The target was a low molecular weight phosphatase family protein from Candidatus Saccharibacteria.

Target sequence: MKVLFVCYANIGRSQMAKALYNHFTGTNDADSAGVGVDENLPNANTIGQYDGIRNYSNRIRQAMLKYYDIDISNFRRTQLQPDVLSHYDLVVNIAEKQQTPIWLRGDNVIWWDVKDPGLHKEDQVIMDARKKIDAKVKQLIEISNSDGNFKSIDDQIDKEDKNV

Starting nanobody, numbered sequentially along the chain: EVQLVESGGGLVQAGESLRLSCAASGSTIGNGPVGWYRQPPGKQREGVAAILGYGFIVYAESVKGRFAISKANAKNTVYLQMNSLRPEDTAVYYCKVLELVEFYWGQGTQVTVSS

Backbone model:
């Protein structure tokens, strides 16, 4: 199944989700993108080049190596474009609701409420995001294999009245 | 809609300094990426400096130590301080701002550095 994972900077949440989906399925069916990425900048186009405050990208890289033996250093950061949404069977928005463009909606779009670890100094926030994404990706793969309903793992239904 | 106006360009001698400004109107510069690009004569546009998500500042290797990017949120303005200018820094300089998922460009300001 072709799936697109989206977060803000395309460093943490979406990159982990892409890597884990492809790792657990043995495919390249997952891609990732961000809604706040400026591409074609010197020394910031891959995870290995982008450092961020408090060594954020390096801490994400080390978590993926430690827990999964996956090296994401060469993964590219990609700005989401609206015209690519139709290329995917499912789009998973992991970015904060206030960062989400209006056009990132549709029957094939679900939302995961995962706290942005780049806004926090504590390593535990990265570990919590990793664990939640691991569980969500495994649930997604199980639903995909059973022709299940992807809305069952959409956090938007539980938070619609509180997300302004 | 965000509108960007660059200023501060001009003709200077090698070794001198210039400060470029990029004033935004129509909206505030958010926490999204802001940056400076340049197009040298007869060449493709290239990235110079940017403030990225989570406050990461990046510079092209050719300008490290000479140029400094900053922003003043109270003035809704992005700056590029250019020190120790060289003739190869001659270009049209553009500011670029991401607001949500829309990129906005300024019209450009000419910087000419004579030897």
């Amino acid at each position: 199944m072709k799936v697109l994972f989206v977060c803000y900077a395309n460093i943490g949440r979406s990159q982990m989700a892409k890597a884990l989906y492809n790792h657990f399925t043995g495919t390249n069916d997952a891609d990732s993108a961000g809604v706040g990425v400026d591409e074609n900048l010197p020394n910031a186009n891959t995870i290995g080049q982008y450092d961020g405050i408090r060594n954020y990208s390096n801490r994400i890289r080390q978590a993926m190596l430690k827990y999964y033996d996956i090296d994401i250093s060469n993964f590219r950061r990609t700005q989401l474009q609206p015209d690519v949404l139709s290329h995917y069977d499912l789009v998973v928005n992991i970015a904060e609701k206030q960062q989400t463009p209006i056009w990132l909606r549709g029957d094939n779009v679900i939302w995961w409420d995962v706290k942005d670890p780049g806004l926090h100094k504590e390593d535990q926030v990265i570990m919590d995001a990793r664990k939640k994404i691991d569980a969500k990706v495994k649930q997604l793969i199980e639903i995909s294999n059973s022709d299940g309903n992807f809305k069952s793992i959409d956090d938007q239904i539980d938070k619609e009245d509180k997300n302004v | 809609e965000v509108q960007l106006v660059e200023s501060g360009g001009g003709l200077v001698q090698a070794g001198e300094s210039l400060r470029l400004s990029c004033a935004a109107s129509g909206s505030t510069i958010g926490n999204g990426p802001v940056g400076w690009y340049r197009q040298p004569p007869g060449k493709q546009r290239e990235g110079v400096a940017a403030i990225l998500g989570y406050g990461f500042i990046v510079y092209a290797e050719s300008v490290k130590g000479r140029f400094a990017i900053s922003k003043a949120n109270a003035k809704n303005t992005v700056y590029l301080q250019m020190n120790s200018l060289r003739p190869e820094d001659t270009a049209v300089y553009y500011c670029k701002v991401l607001e949500l998922v829309e990129f906005y460009w300024g019209q450009g300001t000419q910087v000419t550095v004579s030897s």

Nothing was measured in the laboratory, and every structure and effect described here came from a computational prediction.

The first mutant combined Y54S and Y59L in CDR2, and predicted affinity fell. Binder Tyr54 had packed against target Ala9, Ile11, Tyr56, Gly118 and Leu119 and hydrogen-bonded to Asp116, whereas binder Tyr59 only grazed the surface. The mutant could not be placed reliably. Serine was probably too small to replace Tyr54, although the substitutions were not separated.

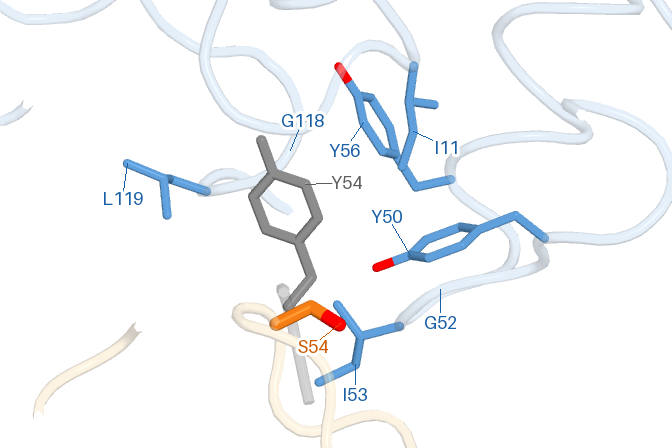
Y54S overlaid on the earlier pose, with the old side chain gray, the new one orange and target residues, including Ile11, Tyr56 and Leu119, blue. Dashes in these pictures mark polar contacts in a single prediction; a bond that most other predictions lack is treated as absent in the text.

Y54K alone was also predicted to weaken binding, and its pose was uncertain. Lysine could in principle pair with target Asp116, but a flexible charged chain was presumably a poor replacement for a broad aromatic ring.

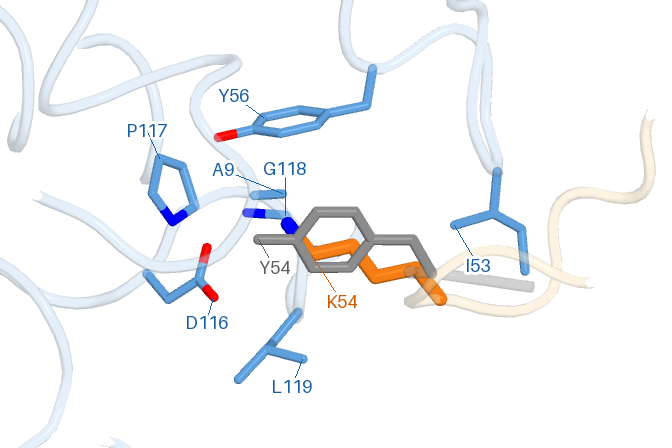
Y54K overlaid on the earlier pose near target Tyr56, Asp116 and Leu119.

F103R, in CDR3, was disfavored by the calculation. Binder Phe103 had rested against target Asp38 and Gln79, and arginine gave no dependable pose despite the nearby acid. Nonpolar packing seemed more useful here than a possible charge pair.

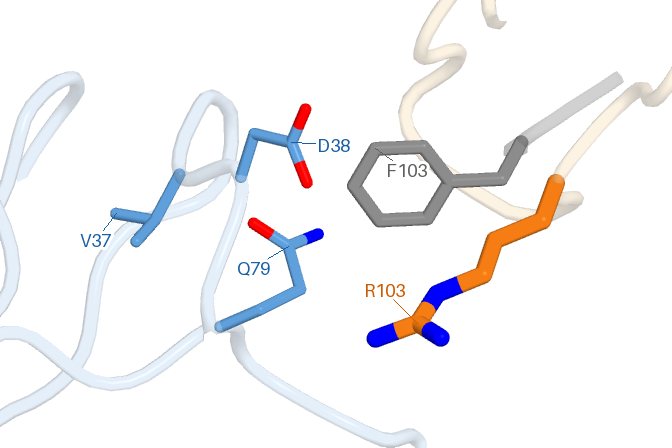
F103R overlaid on the earlier pose beside target Val37, Asp38 and Gln79.

Together, Y54F, L98R and L100F were expected to hurt. They removed the hydroxyl that could bond to target Asp116, put a charge where binder Leu98 had packed on target Gly36, and enlarged a residue at the CDR3 fringe. No clear pose emerged to apportion the blame, and the starting nanobody remained the best design so far.

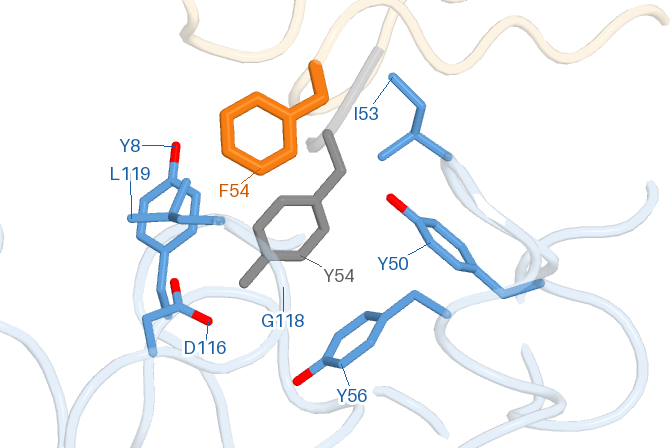
Y54F overlaid on the earlier pose near target Tyr56, Asp116 and Leu119.

With V101A, predicted affinity rose. Valine in this CDR3 position had touched target Val35, Pro101 and Trp103, while alanine kept only the first two. Losing a contact did not explain the gain, though a smaller side chain may have let the loop settle more easily. This mutant became the best design so far.

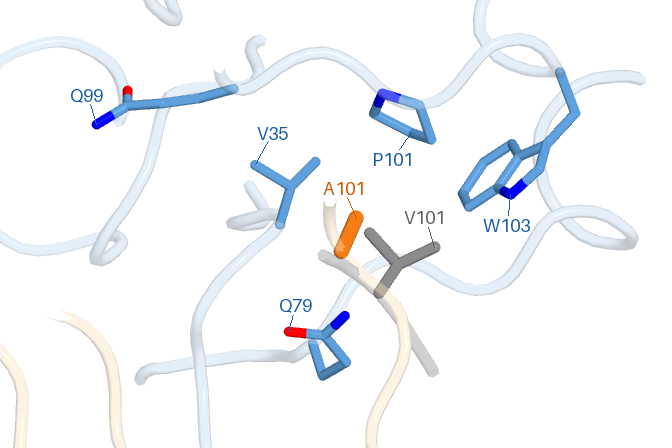
V101A beside target Val35, Pro101 and Trp103.

L52I with G53L left predicted affinity essentially unchanged. Isoleucine packed on target Tyr50 as leucine had. Binder Leu53 kept the backbone hydrogen bond to Tyr50 and added packing against target Tyr8, Ala9 and Gly36. The extra contacts brought no net benefit, and neither substitution was kept.

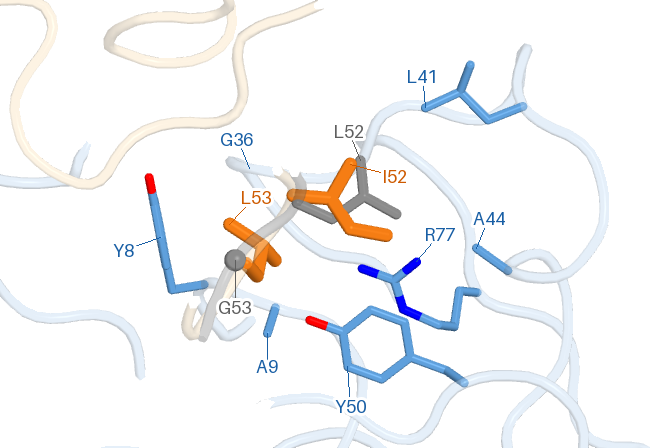
G53L and L52I near target Tyr8, Ala9, Gly36 and Tyr50.

A mutant carrying L52I, G55N and F103Y was strongly disfavored by the calculation and had no reliable pose. Because L52I had been tolerated in the previous pair, the other substitutions were likelier causes. Asparagine may have strained CDR2 where glycine had skimmed target Ile53, or the added hydroxyl may have disturbed binder Phe103's packing on target Asp38.

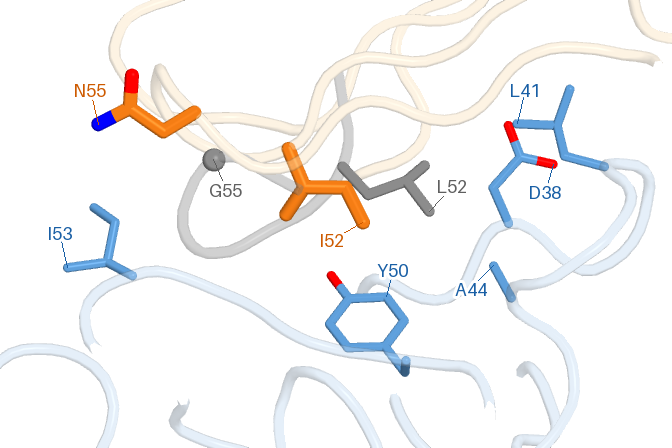
L52I and G55N overlaid on the earlier pose near target Leu41, Tyr50 and Ile53.

F56N, in CDR2, was predicted to strengthen binding. Phenylalanine had simply packed on target Tyr50 and Asp51. Asparagine preserved those contacts, reached Gly52, and hydrogen-bonded to Tyr50 and the Asp51 backbone, suggesting that this site suited a side chain with a polar group. Elsewhere, binder Tyr37 gained a bond to the target Glu39 backbone. F56N joined V101A in the best design so far.

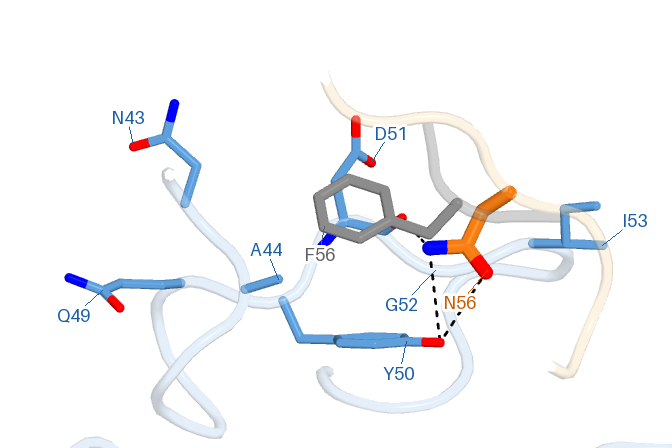
F56N beside target Tyr50, Asp51 and Gly52.

Predicted affinity fell sharply with G32F and Y54F. The first put a bulky ring in CDR1 where glycine had brushed target Tyr8, and the second again removed the hydroxyl available to target Asp116. The pose was uncertain, and since Y54F was never tested alone, the value of that hydroxyl remained an inference.

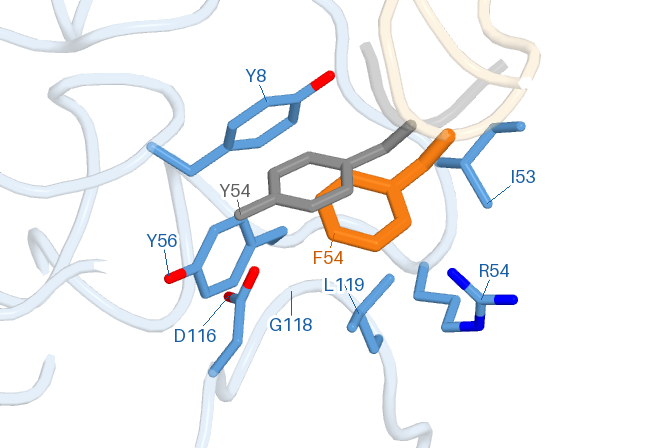
Y54F overlaid on the earlier pose near target Tyr8, Tyr56 and Asp116.

The combination of P33V, G53P and L98N was expected to help. Binder Val33 packed on target Gly36 as proline had, while the new Pro53 packed on target Tyr8 and Ala9, a patch glycine had hardly reached. Binder Asn98 exchanged leucine's packing on Gly36 for hydrogen bonds to target Gln79 and the Val35 backbone. Better packing and polar pairing plausibly outweighed a few losses, including binder Tyr37's bond to target Glu39. All three substitutions were carried forward.

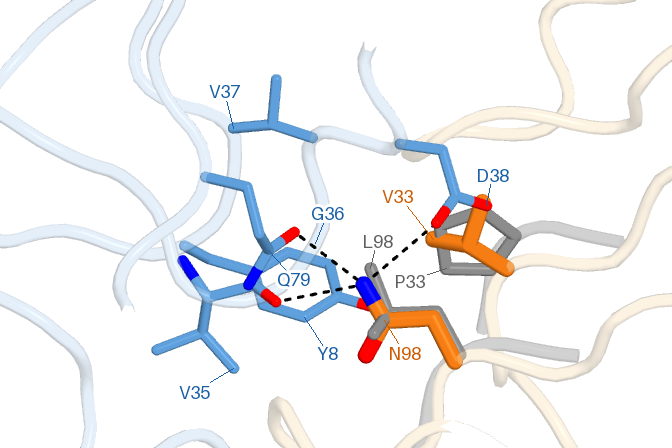
L98N and P33V near target Val35, Gly36 and Gln79.

V33M, G55A and F103T together were predicted to weaken binding greatly. Binder Met33 lay against target Asp38 instead of Gly36, and Ala55, like glycine, only grazed target Ile53. Binder Thr103 made no lasting contact where phenylalanine had packed on target Gln79 and Gln81, and binder Asn98 lost its bond to target Val35. Removing the ring was a plausible cause, though not an isolated one.

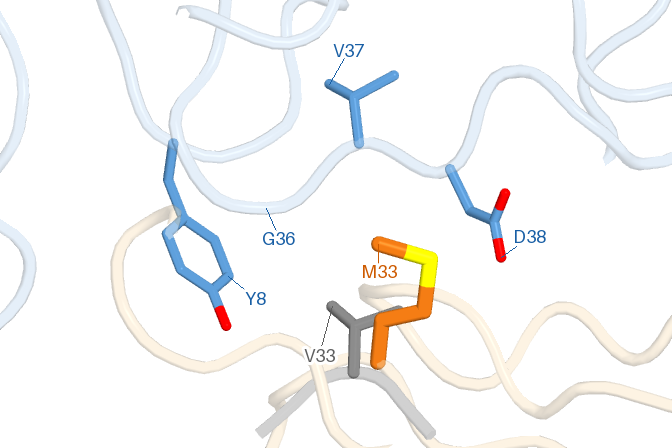
V33M near target Gly36, Val37 and Asp38.

The calculation also heavily disfavored P53W, Y54Q and L100N, finding no trustworthy pose. Tryptophan may have crowded target Tyr8 and Ala9, and glutamine lacked the ring that had lain against target Tyr56 and Leu119. Asparagine made the binder polar where Leu100 had packed on target Val35, Gln99 and Pro101. Any of these could have contributed.

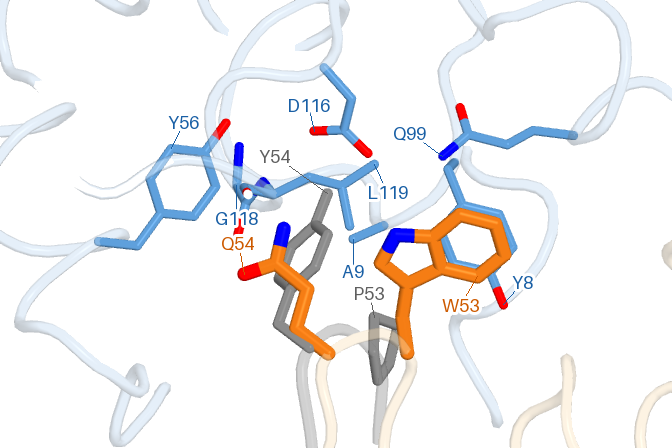
Y54Q and P53W overlaid on the earlier pose near target Tyr8, Ala9, Tyr56 and Asp116.

N98R alone caused a large fall in predicted affinity and left the pose unresolved. Binder Asn98 had bridged target Gln79 and the Val35 backbone. Arginine was probably too long or too highly charged for a site that had accommodated both leucine and asparagine.

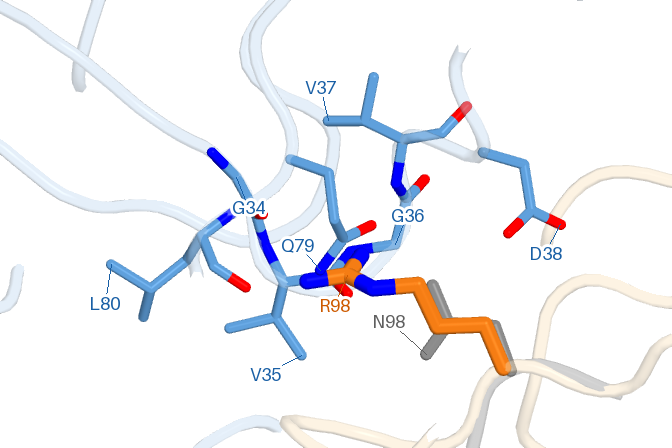
N98R overlaid on the earlier pose near target Val35, Asp38 and Gln79.

A50I, in CDR2, was expected to hurt considerably. Alanine and isoleucine both packed on target Leu41, so the contacts offered no explanation. The larger, branched side chain may have crowded an already close fit. The best design so far remained the one that had introduced Asn98.

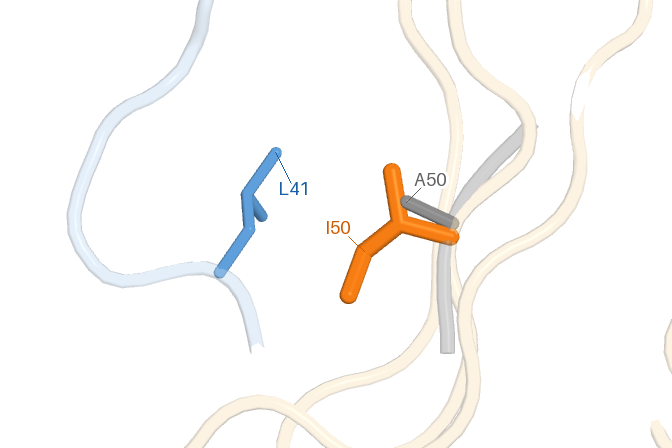
A50I against target Leu41.

N56Y, Y59N and E102Q jointly raised predicted affinity. Binder Tyr56 packed on target Tyr50, Asp51 and Gly52, whereas asparagine had by then touched only Tyr50 and Gly52. Tyrosine offered a ring while retaining a polar group. Binder Asn59 made a backbone hydrogen bond to target Asn43, which tyrosine had only brushed, and Gln102 lost glutamate's faint contact with target Trp103. The three were kept together, their separate contributions unknown.

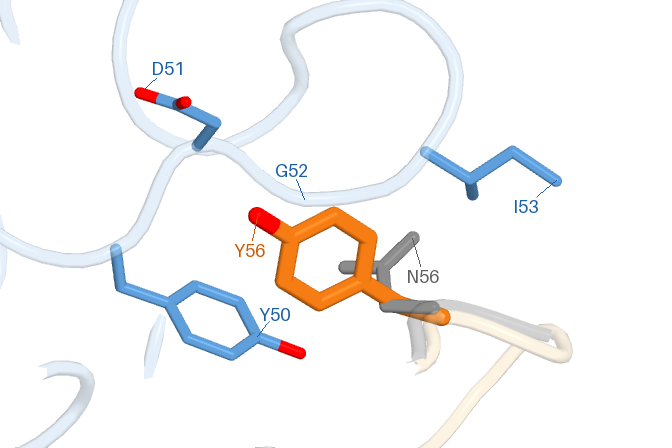
N56Y beside target Tyr50, Asp51 and Gly52.

G32L and V33P, both in CDR1, were favored by the calculation and were kept. Binder Leu32 lightly touched target Tyr8, where glycine had made no stable contact, and the restored Pro33 packed on target Gly36 as valine had. Further away, binder Leu52 gained packing on target Leu41, binder Lys96 packed on target Asp38, and binder Tyr56 bonded to the target Asn43 backbone. Hydrogen bonds from binder Asn31 to target Tyr8 and from binder Tyr37 to target Asp38 disappeared. The benefit may therefore have come from a small resettling of the interface.

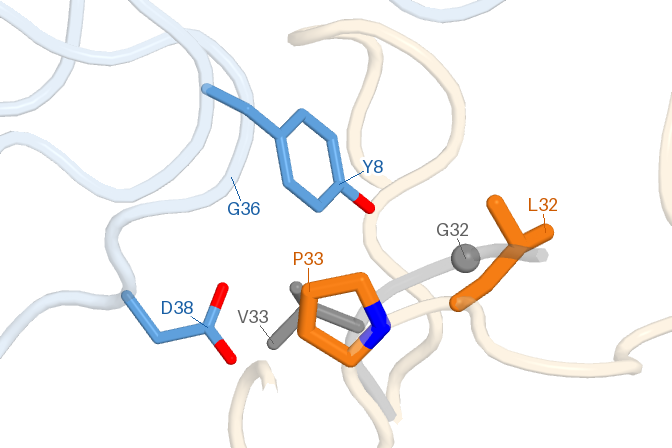
V33P and G32L near target Tyr8, Gly36 and Asp38.

This last mutant was the best overall, with a confidently modelled interface and far stronger predicted binding than the starting nanobody. It differed from the start by G32L, G53P, F56Y, Y59N, L98N, V101A and E102Q.

Final sequence: EVQLVESGGGLVQAGESLRLSCAASGSTIGNLPVGWYRQPPGKQREGVAAILPYGYIVNAESVKGRFAISKANAKNTVYLQMNSLRPEDTAVYYCKVNELAQFYWGQGTQVTVSS

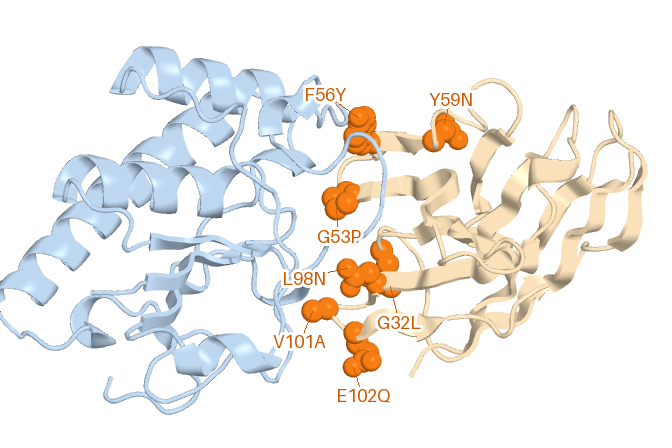
The final complex, with the target pale blue, the binder pale orange and side chains that differ from the start as orange spheres.

In CDR2, the predictions favored tyrosine at binder position 54, packed among target Ala9, Ile11, Tyr56 and Leu119 and bonded to Asp116. Every mutant that replaced it fared worse. Nearby, they favored a small Ala50 against target Leu41, accommodated a compact Pro53 against target Tyr8 and Ala9, and preferred asparagine or tyrosine at position 56 along the target stretch around Tyr50.

In CDR3, the favored design had a short, polar Asn98 bonding to target Val35, Asp38 and Gln79, a small Ala101 beside target Val35 and Trp103, and Phe103 resting on target Gln79. Binder Leu100 supplied nonpolar packing, and the untested Lys96 held a salt bridge to target Asp38. The predictions argued against extra bulk at binder position 50, loss of Tyr54 or Phe103, and new positive charges at 54, 98 or 103, even with acidic target residues close by.